Scientist: A proline sits in the loop just beyond a highly charged helix of our target, OR486. How does the antibody Fv meet that surface?

Target: MPSEEEEKRRAKQVAKEKILEQNPSSKVQVRRVQKQGNTIRVELEITENGKKTNITVEVEKQGNTFTVKRITETVGSLEHHHHHH

Starting design: VH: DVQLQESGPSLVKPSQTLSLTCSVTGDSLSNKAISWIRKFPGNRLEYMGFVKSYDSTTYNPSLKSRISITRDTSKNQYYLDLNSVTTEDTATYYCANFFIYYWGQGTLVTVSA VL: DIVLTQSPATLSVTPGNSVSLSCRASQSIDDDLHWYQQKSHESPRLLIKYADFHISGIPSRFSGSGSGTDFTLSINSVETEDFGMYFCQQLWDPPFTFGGGTKLEIK

Modelled complex:
């Protein structure tokens, strides 16, 4: 049985692959990985042509299989708003 | 289960365009994005580029002025065109799925006068 | 472009002994590194993905380790069928470059 850290690493890899397949010209940075039961949320920042987009990928663990179940994207950059606070 | 097969000429003259086809069979995410890689004499591998469903390509900057990678989704075929070849382009050419887990058999292309 | 430097270029080993192959990246690539084996007249075969993930059907004597910039492929008790070329590849930023390779040969 993989440790929580191994599960998070696997989910990160699966999420990055899915996002890069859809956006292969982009730079993808993982910002946070959070486990909630059998769901692992991978928060990513995509940079393309200087534009940053925040994406959350929900990965579900079923046994030893990790599957992307949902992709949610936020338009614009949240980093600028955080810096003003 | 994914299968990839390269086809095209084995001999090309300098200054001509090298044109290869990758035929993909099997259902997988790899059917939507394909990479091209070549192996030179002396065992050096070079990532050439990829194409995905809707016009996005990424080319190795070393080839950018000469390379075109295209696809025909209705046929599950992907095409490599390399213009203005020289003897330095002699290599074994492979297609692979985007993440390069599955490789075609490879096709040797010799560029010779 | 991210440069991958593999060392040594050639590694001579007697079957039964263990070896380690090095791949060093010119910048951090997290764990986005694959290892391939290519024997003469064959297509490359994926051995390890994401630095240390074992691929089904690959003998357990192959293992990977590392993250960031320094990566190692280990072969425990080399067998005669293991001789050939070994390449690392990064999938952090396009173009997804390969290392120069290590030739594993019989001593």
């Amino acid at each position: 049985m993989p440790s929580e850290e191994e599960e998070k690493r696997r989910a990160k890899q699966v999420a990055k692959e899915k996002i890069l397949e859809q956006n292969p010209s982009s730079k993808v940075q993982v910002r946070r990985v959070q486990k909630q039961g059998n769901t692992i949320r991978v928060e990513l920042e995509i940079t393309e042509n200087g534009k940053k987009t925040n994406i959350t990928v929900e990965v579900e663990k079923q046994g030893n299989t990790f599957t992307v179940k949902r992709i949610t994207e936020t338009v614009g950059s949240l980093e600028h708003h955080h810096h003003h606070h | 289960d994914v299968q990839l097969q390269e086809s095209g000429p084995s001999l090309v003259k300098p200054s001509q365009t090298l044109s290869l086809t990758c035929s993909v069979t099997g259902d997988s995410l790899s059917n939507k994005a394909i990479s091209w890689i070549r192996k030179f004499p002396g065992n050096r591998l070079e990532y050439m580029g990829f194409v995905k469903s809707y016009d996005s390509t990424t080319y190795n900057p070393s080839l950018k002025s000469r390379i075109s990678i295209t696809r025909d989704t209705s046929k599950n075929q992907y095409y490599l065109d390399l213009n203005s070849v020289t003897t330095e382009d002699t290599a074994t050419y492979y297609c692979a799925n985007f993440f390069i887990y599955y490789w075609g058999q490879g096709t040797l292309v010799t560029v010779s006068a | 472009d991210i440069v991958l430097t593999q060392s040594p270029a050639t590694l001579s080993v007697t079957p039964g002994n263990s070896v380690s192959l090095s791949c060093r990246a010119s910048q951090s690539i997290d764990d986005d590194l694959h290892w391939y084996q290519q024997k003469s007249h064959e297509s490359p075969r994926l051995l390890i993905k994401y630095a240390d993930f074992h691929i089904s059907g690959i003998p357990s004597r192959f293992s990977g380790s590392g993250s960031g910039t320094d990566f190692t492929l280990s072969i425990n008790s080399v067998e005669t069928e293991d001789f050939g070329m070994y390449f690392c590849q990064q999938l952090w930023d396009p173009p997804f470059t390969f290392g120069g390779g290590t030739k594993l040969e019989i001593k």

Colleague: All structures and outcomes here come from computation, with nothing measured experimentally. Numbering is sequential along each chain; antibody residues are marked heavy or light, and the rest are the target's. That proline, P24, lies against heavy F50, heavy K52 and heavy F98. Along the helix, light-chain aspartates pair with R9, K12 and K16, while light Y50 covers Q13 and E17.

Scientist: What does light D31->E + light P94->L do?

Colleague: It comes out ahead in the prediction and becomes the working design. The longer acid keeps the salt bridges to R9 and K12 and the hydrogen bond to Q13. The leucine grazes P24, as the proline does, and also S25. These similar contacts don't explain the gain.

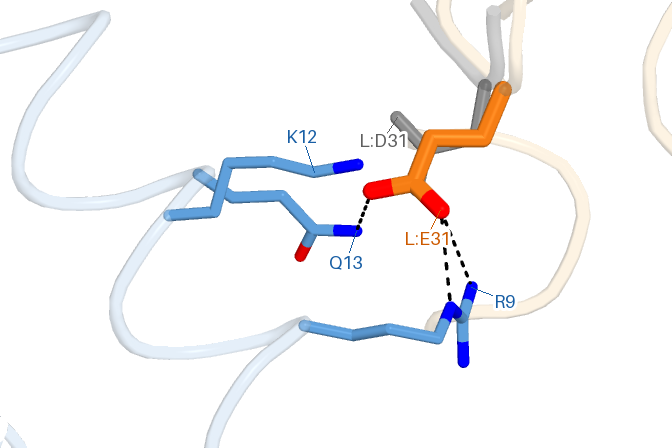
Light D31->E is shown with target R9, K12 and Q13, the old side chain gray, the new orange and the target's residues blue. The close-ups each come from a single predicted structure, whose polar contacts are dashed; the discussion ignores those that don't recur across predictions.

Scientist: And light Y50->I + light D93->E?

Colleague: Predicted binding is much weaker, and no reliable complex emerges. Isoleucine lacks the ring and hydroxyl that tyrosine offers Q13 and E17. That seems the likelier cause, since light D93 only brushes K27.

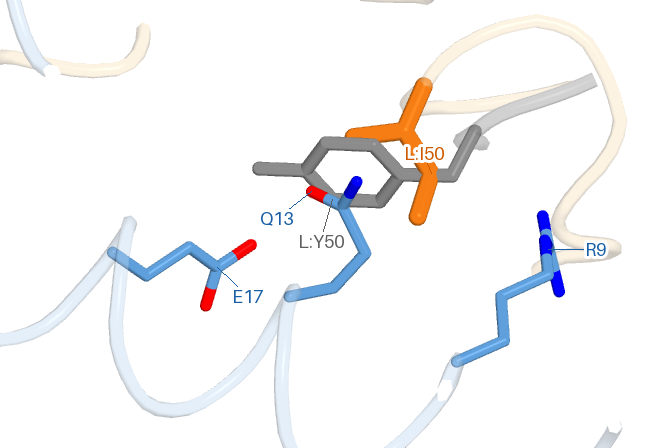
Light Y50->I appears beside target R9, Q13 and E17.

Scientist: How about light D30->E + light F53->N + light L94->F?

Colleague: Computed binding drops sharply. The replacements alter a salt-bridge partner of K12, a ring against R10 and a marginal contact with the target loop. Without a trustworthy structure, I can't separate their effects.

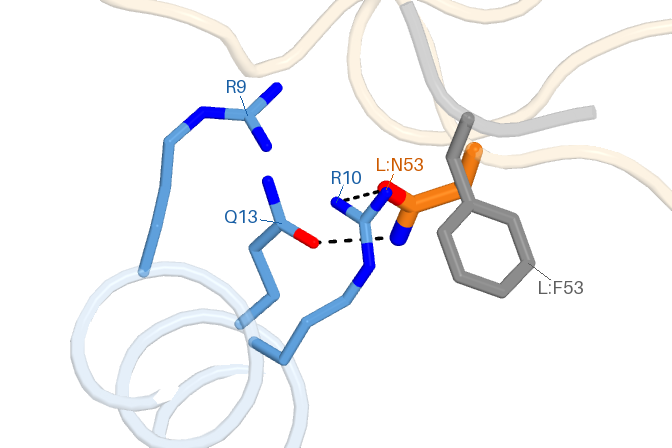
Light F53->N is drawn with target R9, R10 and Q13.

Scientist: What happens with heavy F99->A + light E31->W?

Colleague: This candidate falls far behind in the prediction, and its placement is uncertain. Alanine removes a ring lying on E17, L20 and E21, while tryptophan removes the charge facing R9 and K12. Either could matter.

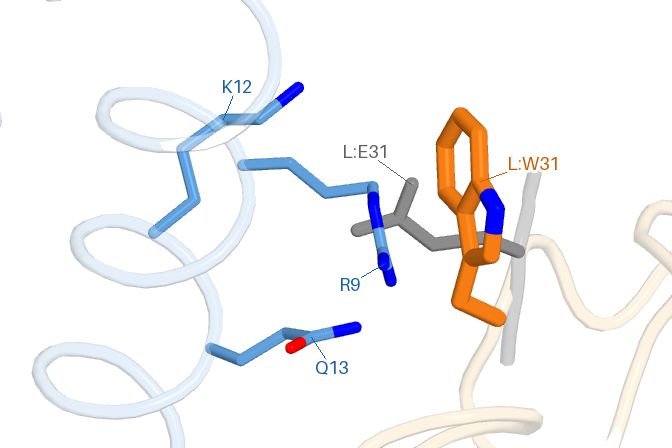
Light E31->W is shown near target R9, K12 and Q13.

Scientist: Take heavy F50->L + light Y50->F.

Colleague: That is expected to hurt badly. The heavy chain gives up a ring on P24, and the light chain the hydroxyl available to E17. The new contacts are too uncertain to read.

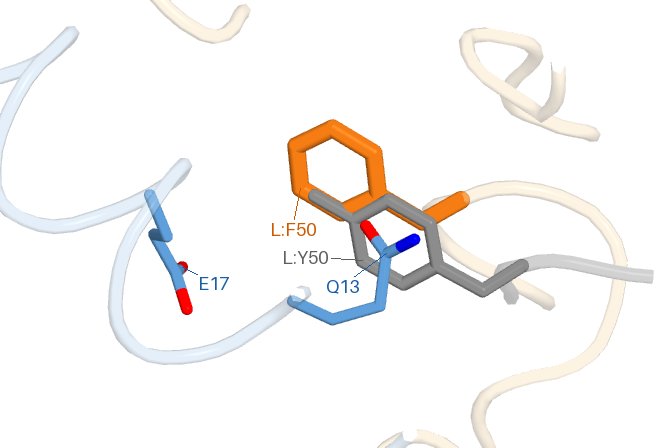
Light Y50->F appears with target Q13 and E17.

Scientist: What about light D52->W + light W92->L?

Colleague: Predicted binding is stronger, so both join the working design. Light W52 trades a salt bridge with R9 for packing against it, plausibly because a broad ring suits arginine's flat end. Light L92 still rests on K27 but loses a backbone hydrogen bond. Light D30 and light D32 gain contacts with K16, although light E31 loses its polar links to R9 and Q13, and light Y50 its hydrogen bond to E17.

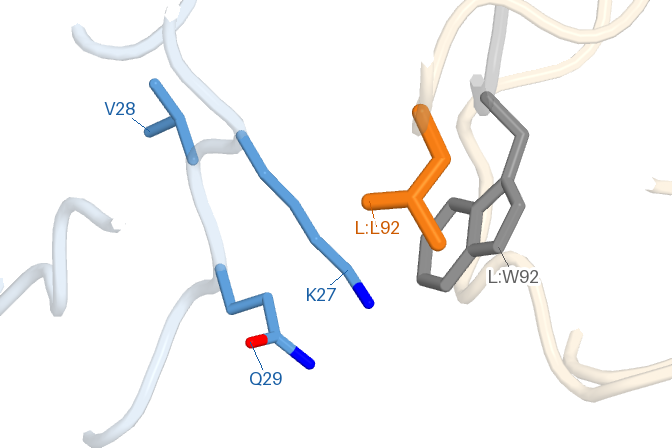
Light W92->L is drawn beside target K27, V28 and Q29.

Scientist: From there, light D30->N + light Y50->F?

Colleague: Computed binding goes down steeply. The neutral amide exchanges the K16 salt bridge for a hydrogen bond to Q29. Phenylalanine still covers Q13 and E17 and adds K16, so the lost charge may be responsible, though the missing hydroxyl could contribute.

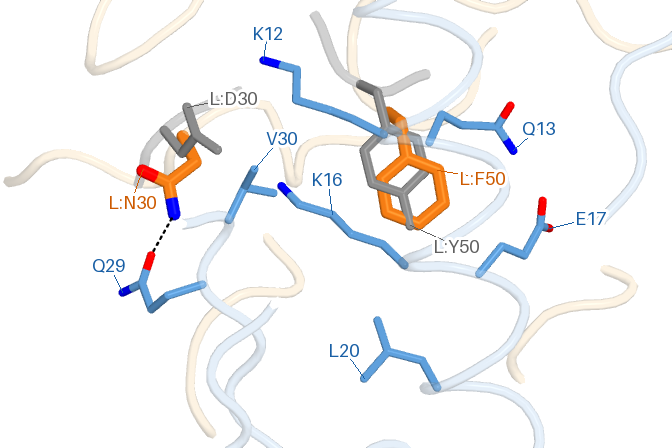
Light Y50->F + light D30->N is shown among target K12, Q13, K16, E17 and Q29.

Scientist: And heavy S56->I + light Y50->I?

Colleague: The prediction puts it far behind. Heavy position 56 makes no lasting contact either way, while light I50 reaches Q13 but no longer E17. The ring probably spans this stretch of helix better than a short, branched side chain.

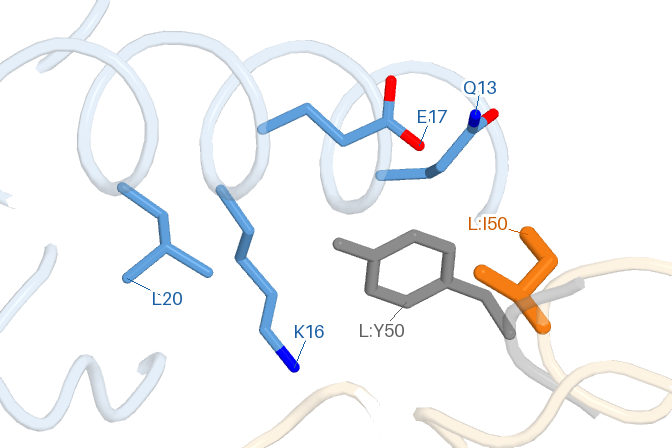
Light Y50->I appears near target Q13, K16, E17 and L20.

Scientist: How does light E31->W + light F53->Q fare?

Colleague: Its predicted binding is far weaker, with no dependable arrangement of the complex. It removes both the acid paired with K12 and the ring lying across R9, R10 and Q13, so the blame could be shared.

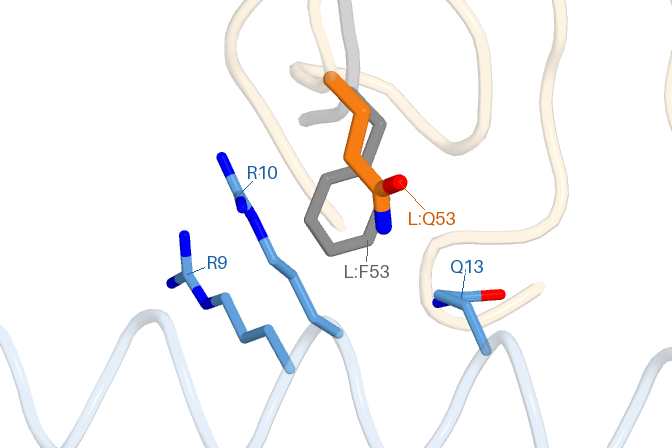
Light F53->Q is drawn with target R9, R10 and Q13.

Scientist: What of heavy F50->W + heavy K52->I?

Colleague: Computed binding goes down. Both new side chains still meet P24, but S25 loses its contacts with heavy position 50, heavy T58 and light L94. The larger ring may disturb how the loop sits.

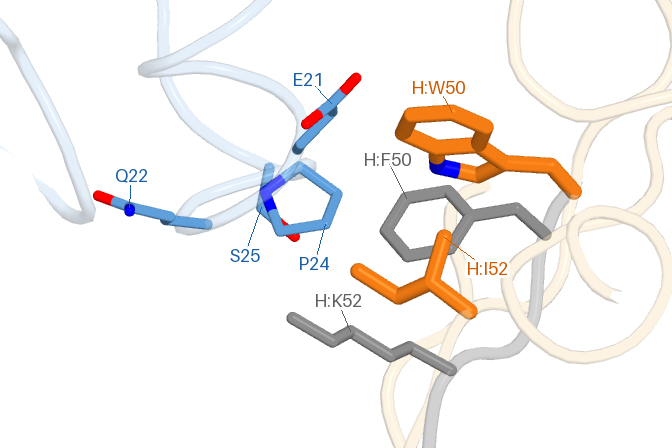
Heavy F50->W + heavy K52->I is shown beside target E21, Q22, P24 and S25.

Scientist: Consider light L92->W + light D93->N.

Colleague: The pair is expected to hurt a great deal. Tryptophan regains the backbone hydrogen bond to K27, and asparagine, like aspartate, hardly reaches that lysine. However, light D30 loses its K16 salt bridge and light D32 its packing there, which may outweigh the recovered bond.

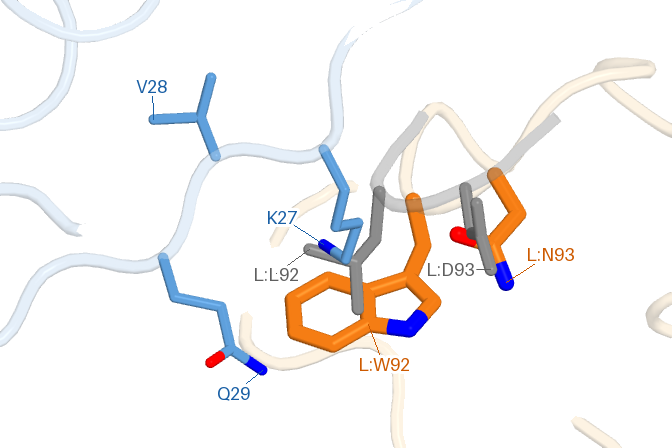
Light L92->W + light D93->N appears with target K27, V28 and Q29.

Scientist: And light A51->V + light F53->R?

Colleague: This one lands far behind in the prediction. Light position 51 has no stable contact before or after. Arginine keeps only R10 of the ring's partners and brings positive charge close to it, suggesting repulsion. Salt bridges from light D30 to K16 and light E31 to K12 also disappear.

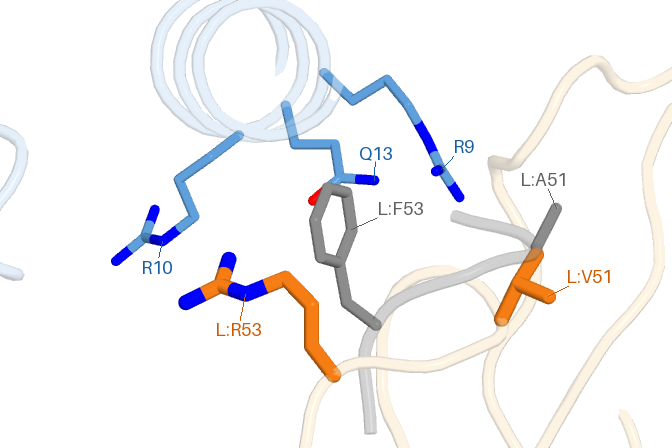
Light F53->R + light A51->V is drawn near target R9, R10 and Q13.

Scientist: What comes of light E31->G + light Y50->F?

Colleague: Much weaker predicted binding. Glycine gives up the K12 salt bridge and the packing on R9, merely skimming K16. Phenylalanine maintains the ring contacts, which points toward the missing acid without clearing the tyrosine replacement.

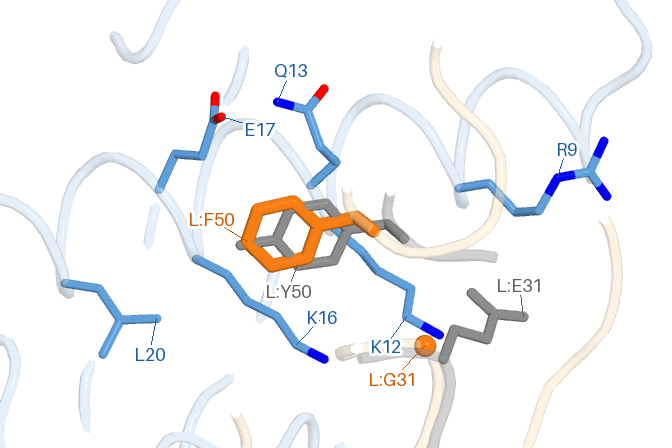
Light Y50->F + light E31->G is shown among target R9, K12, Q13, K16 and E17.

Scientist: How about heavy T57->I + light F53->E?

Colleague: Computed binding falls a long way. Glutamate forms a salt bridge with R10 but forfeits the ring's packing across R9, R10 and Q13. Heavy position 57 has no consistent contact, so I infer that covering this patch matters more than matching its charge.

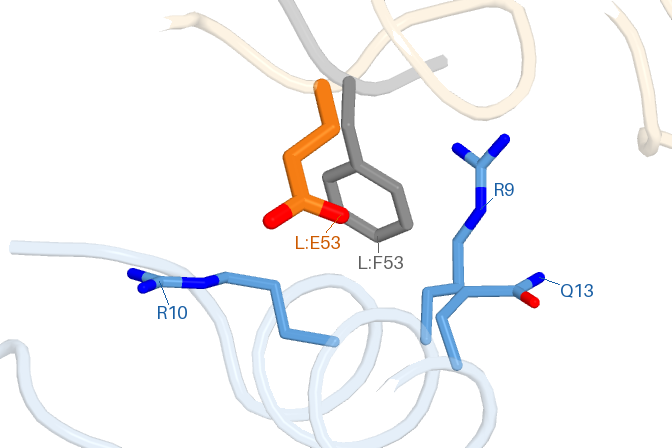
Light F53->E appears beside target R9, R10 and Q13.

Scientist: What does heavy T58->N + light L92->E give?

Colleague: It comes out behind in the prediction. Asparagine loses threonine's hydrogen bond to S25, and glutamate scarcely meets K27 despite their opposite charges. Leucine may better suit the lysine's hydrocarbon stem.

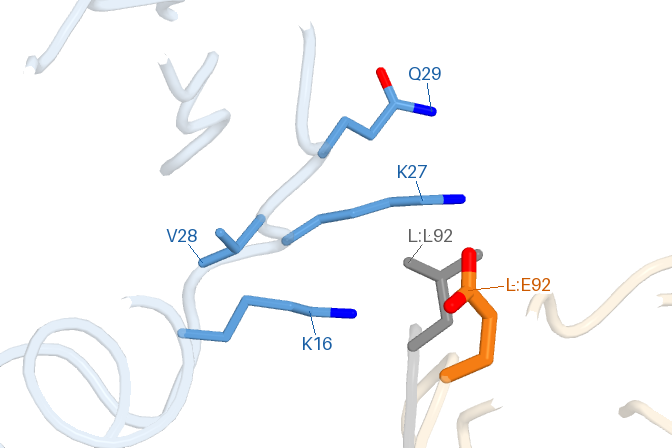
Light L92->E is drawn with target K16, K27, V28 and Q29.

Scientist: And heavy K52->R + light L92->V?

Colleague: Predicted binding weakens greatly. Arginine leaves P24 for a salt bridge with E48, while the shorter valine nearly loses K27. The new charge pair apparently can't make up for the lost packing and the broken link from light D30 to K16.

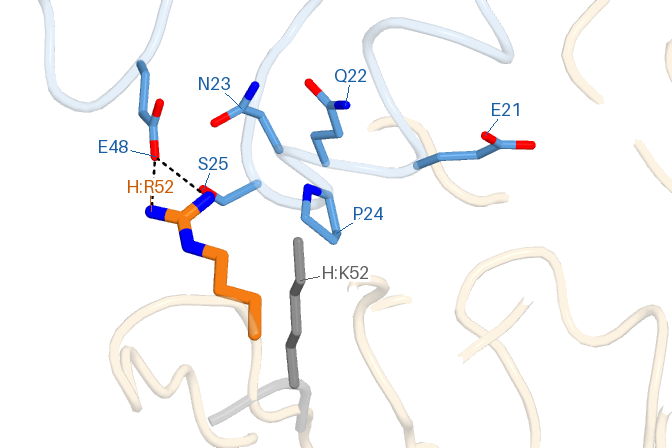
Heavy K52->R is shown near target Q22, P24, S25 and E48.

Scientist: What about heavy L29->Q + heavy T58->K + heavy F99->M?

Colleague: Computed binding goes up, and all three enter the working design. Lysine lies against S25 in place of the hydrogen bond. Methionine keeps L20 and E21 but releases E17, and its flexibility may be what lets heavy F98 reach L20. Heavy position 29 makes no persistent contact, and no single replacement can take the credit.

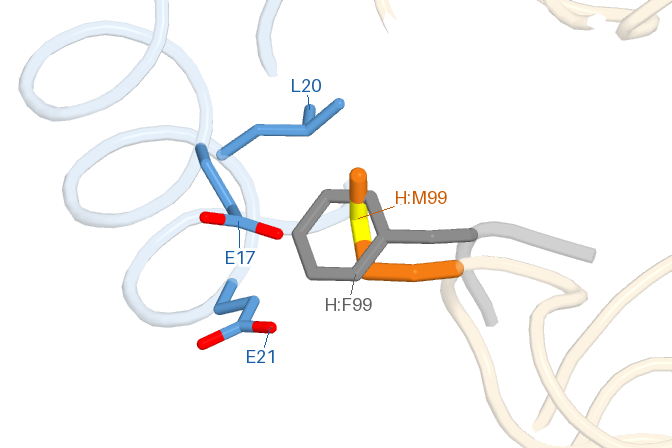
Heavy F99->M appears with target E17, L20 and E21.

Scientist: And light I29->L + light E31->D + light W52->D?

Colleague: That candidate is expected to hurt. Light D31 pairs with K12 and K16 instead of R9 and K12, light D52 pairs with R9 and R10, and both hydrogen-bond to Q13. Light position 29 has no steady partner. Packing on R9 is lost at light positions 31, 52 and 53, perhaps costing more than the polar contacts return.

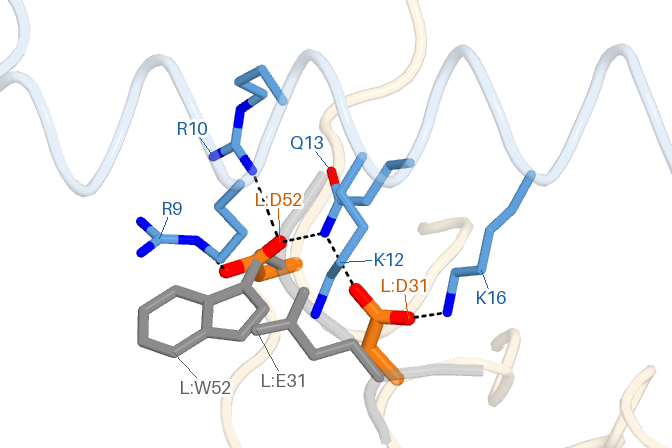
Light E31->D + light W52->D is drawn among target R9, R10, K12, Q13 and K16.

Scientist: Which design is best overall?

Colleague: The one carrying heavy L29->Q + heavy T58->K + heavy F99->M + light D31->E + light D52->W + light W92->L + light P94->L. Its predicted binding is far stronger than the starting design's, and its interface is modelled with confidence.

Final design: VH: DVQLQESGPSLVKPSQTLSLTCSVTGDSQSNKAISWIRKFPGNRLEYMGFVKSYDSTKYNPSLKSRISITRDTSKNQYYLDLNSVTTEDTATYYCANFMIYYWGQGTLVTVSA VL: DIVLTQSPATLSVTPGNSVSLSCRASQSIDEDLHWYQQKSHESPRLLIKYAWFHISGIPSRFSGSGSGTDFTLSINSVETEDFGMYFCQQLLDLPFTFGGGTKLEIK

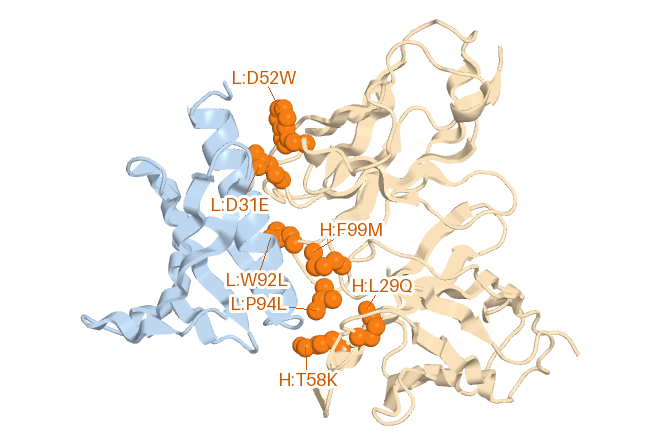
The whole final complex shows the target in pale blue, the binder in pale orange and the side chains that differ from the start as orange spheres.

Scientist: So what does this target want from a binder?

Colleague: The replacements come in groups, so individual preferences are inferences. Along the helix, the predictions favor acids at light positions 30 to 32, facing R9, K12 and K16. Beside them they favor aromatic cover: light Y50 over Q13, K16 and E17, light W52 on R9, and light F53 across R9, R10 and Q13. Every candidate replacing light Y50 or light F53 falls far behind.

Farther along, they favor heavy F98 and heavy M99 against L20 and E21, heavy F50 and heavy K52 on P24, heavy K58 and light L94 on S25, and light L92 against K27. They argue against neutralizing the acids, putting positive charge at light position 53, or giving up close packing just to add a salt bridge.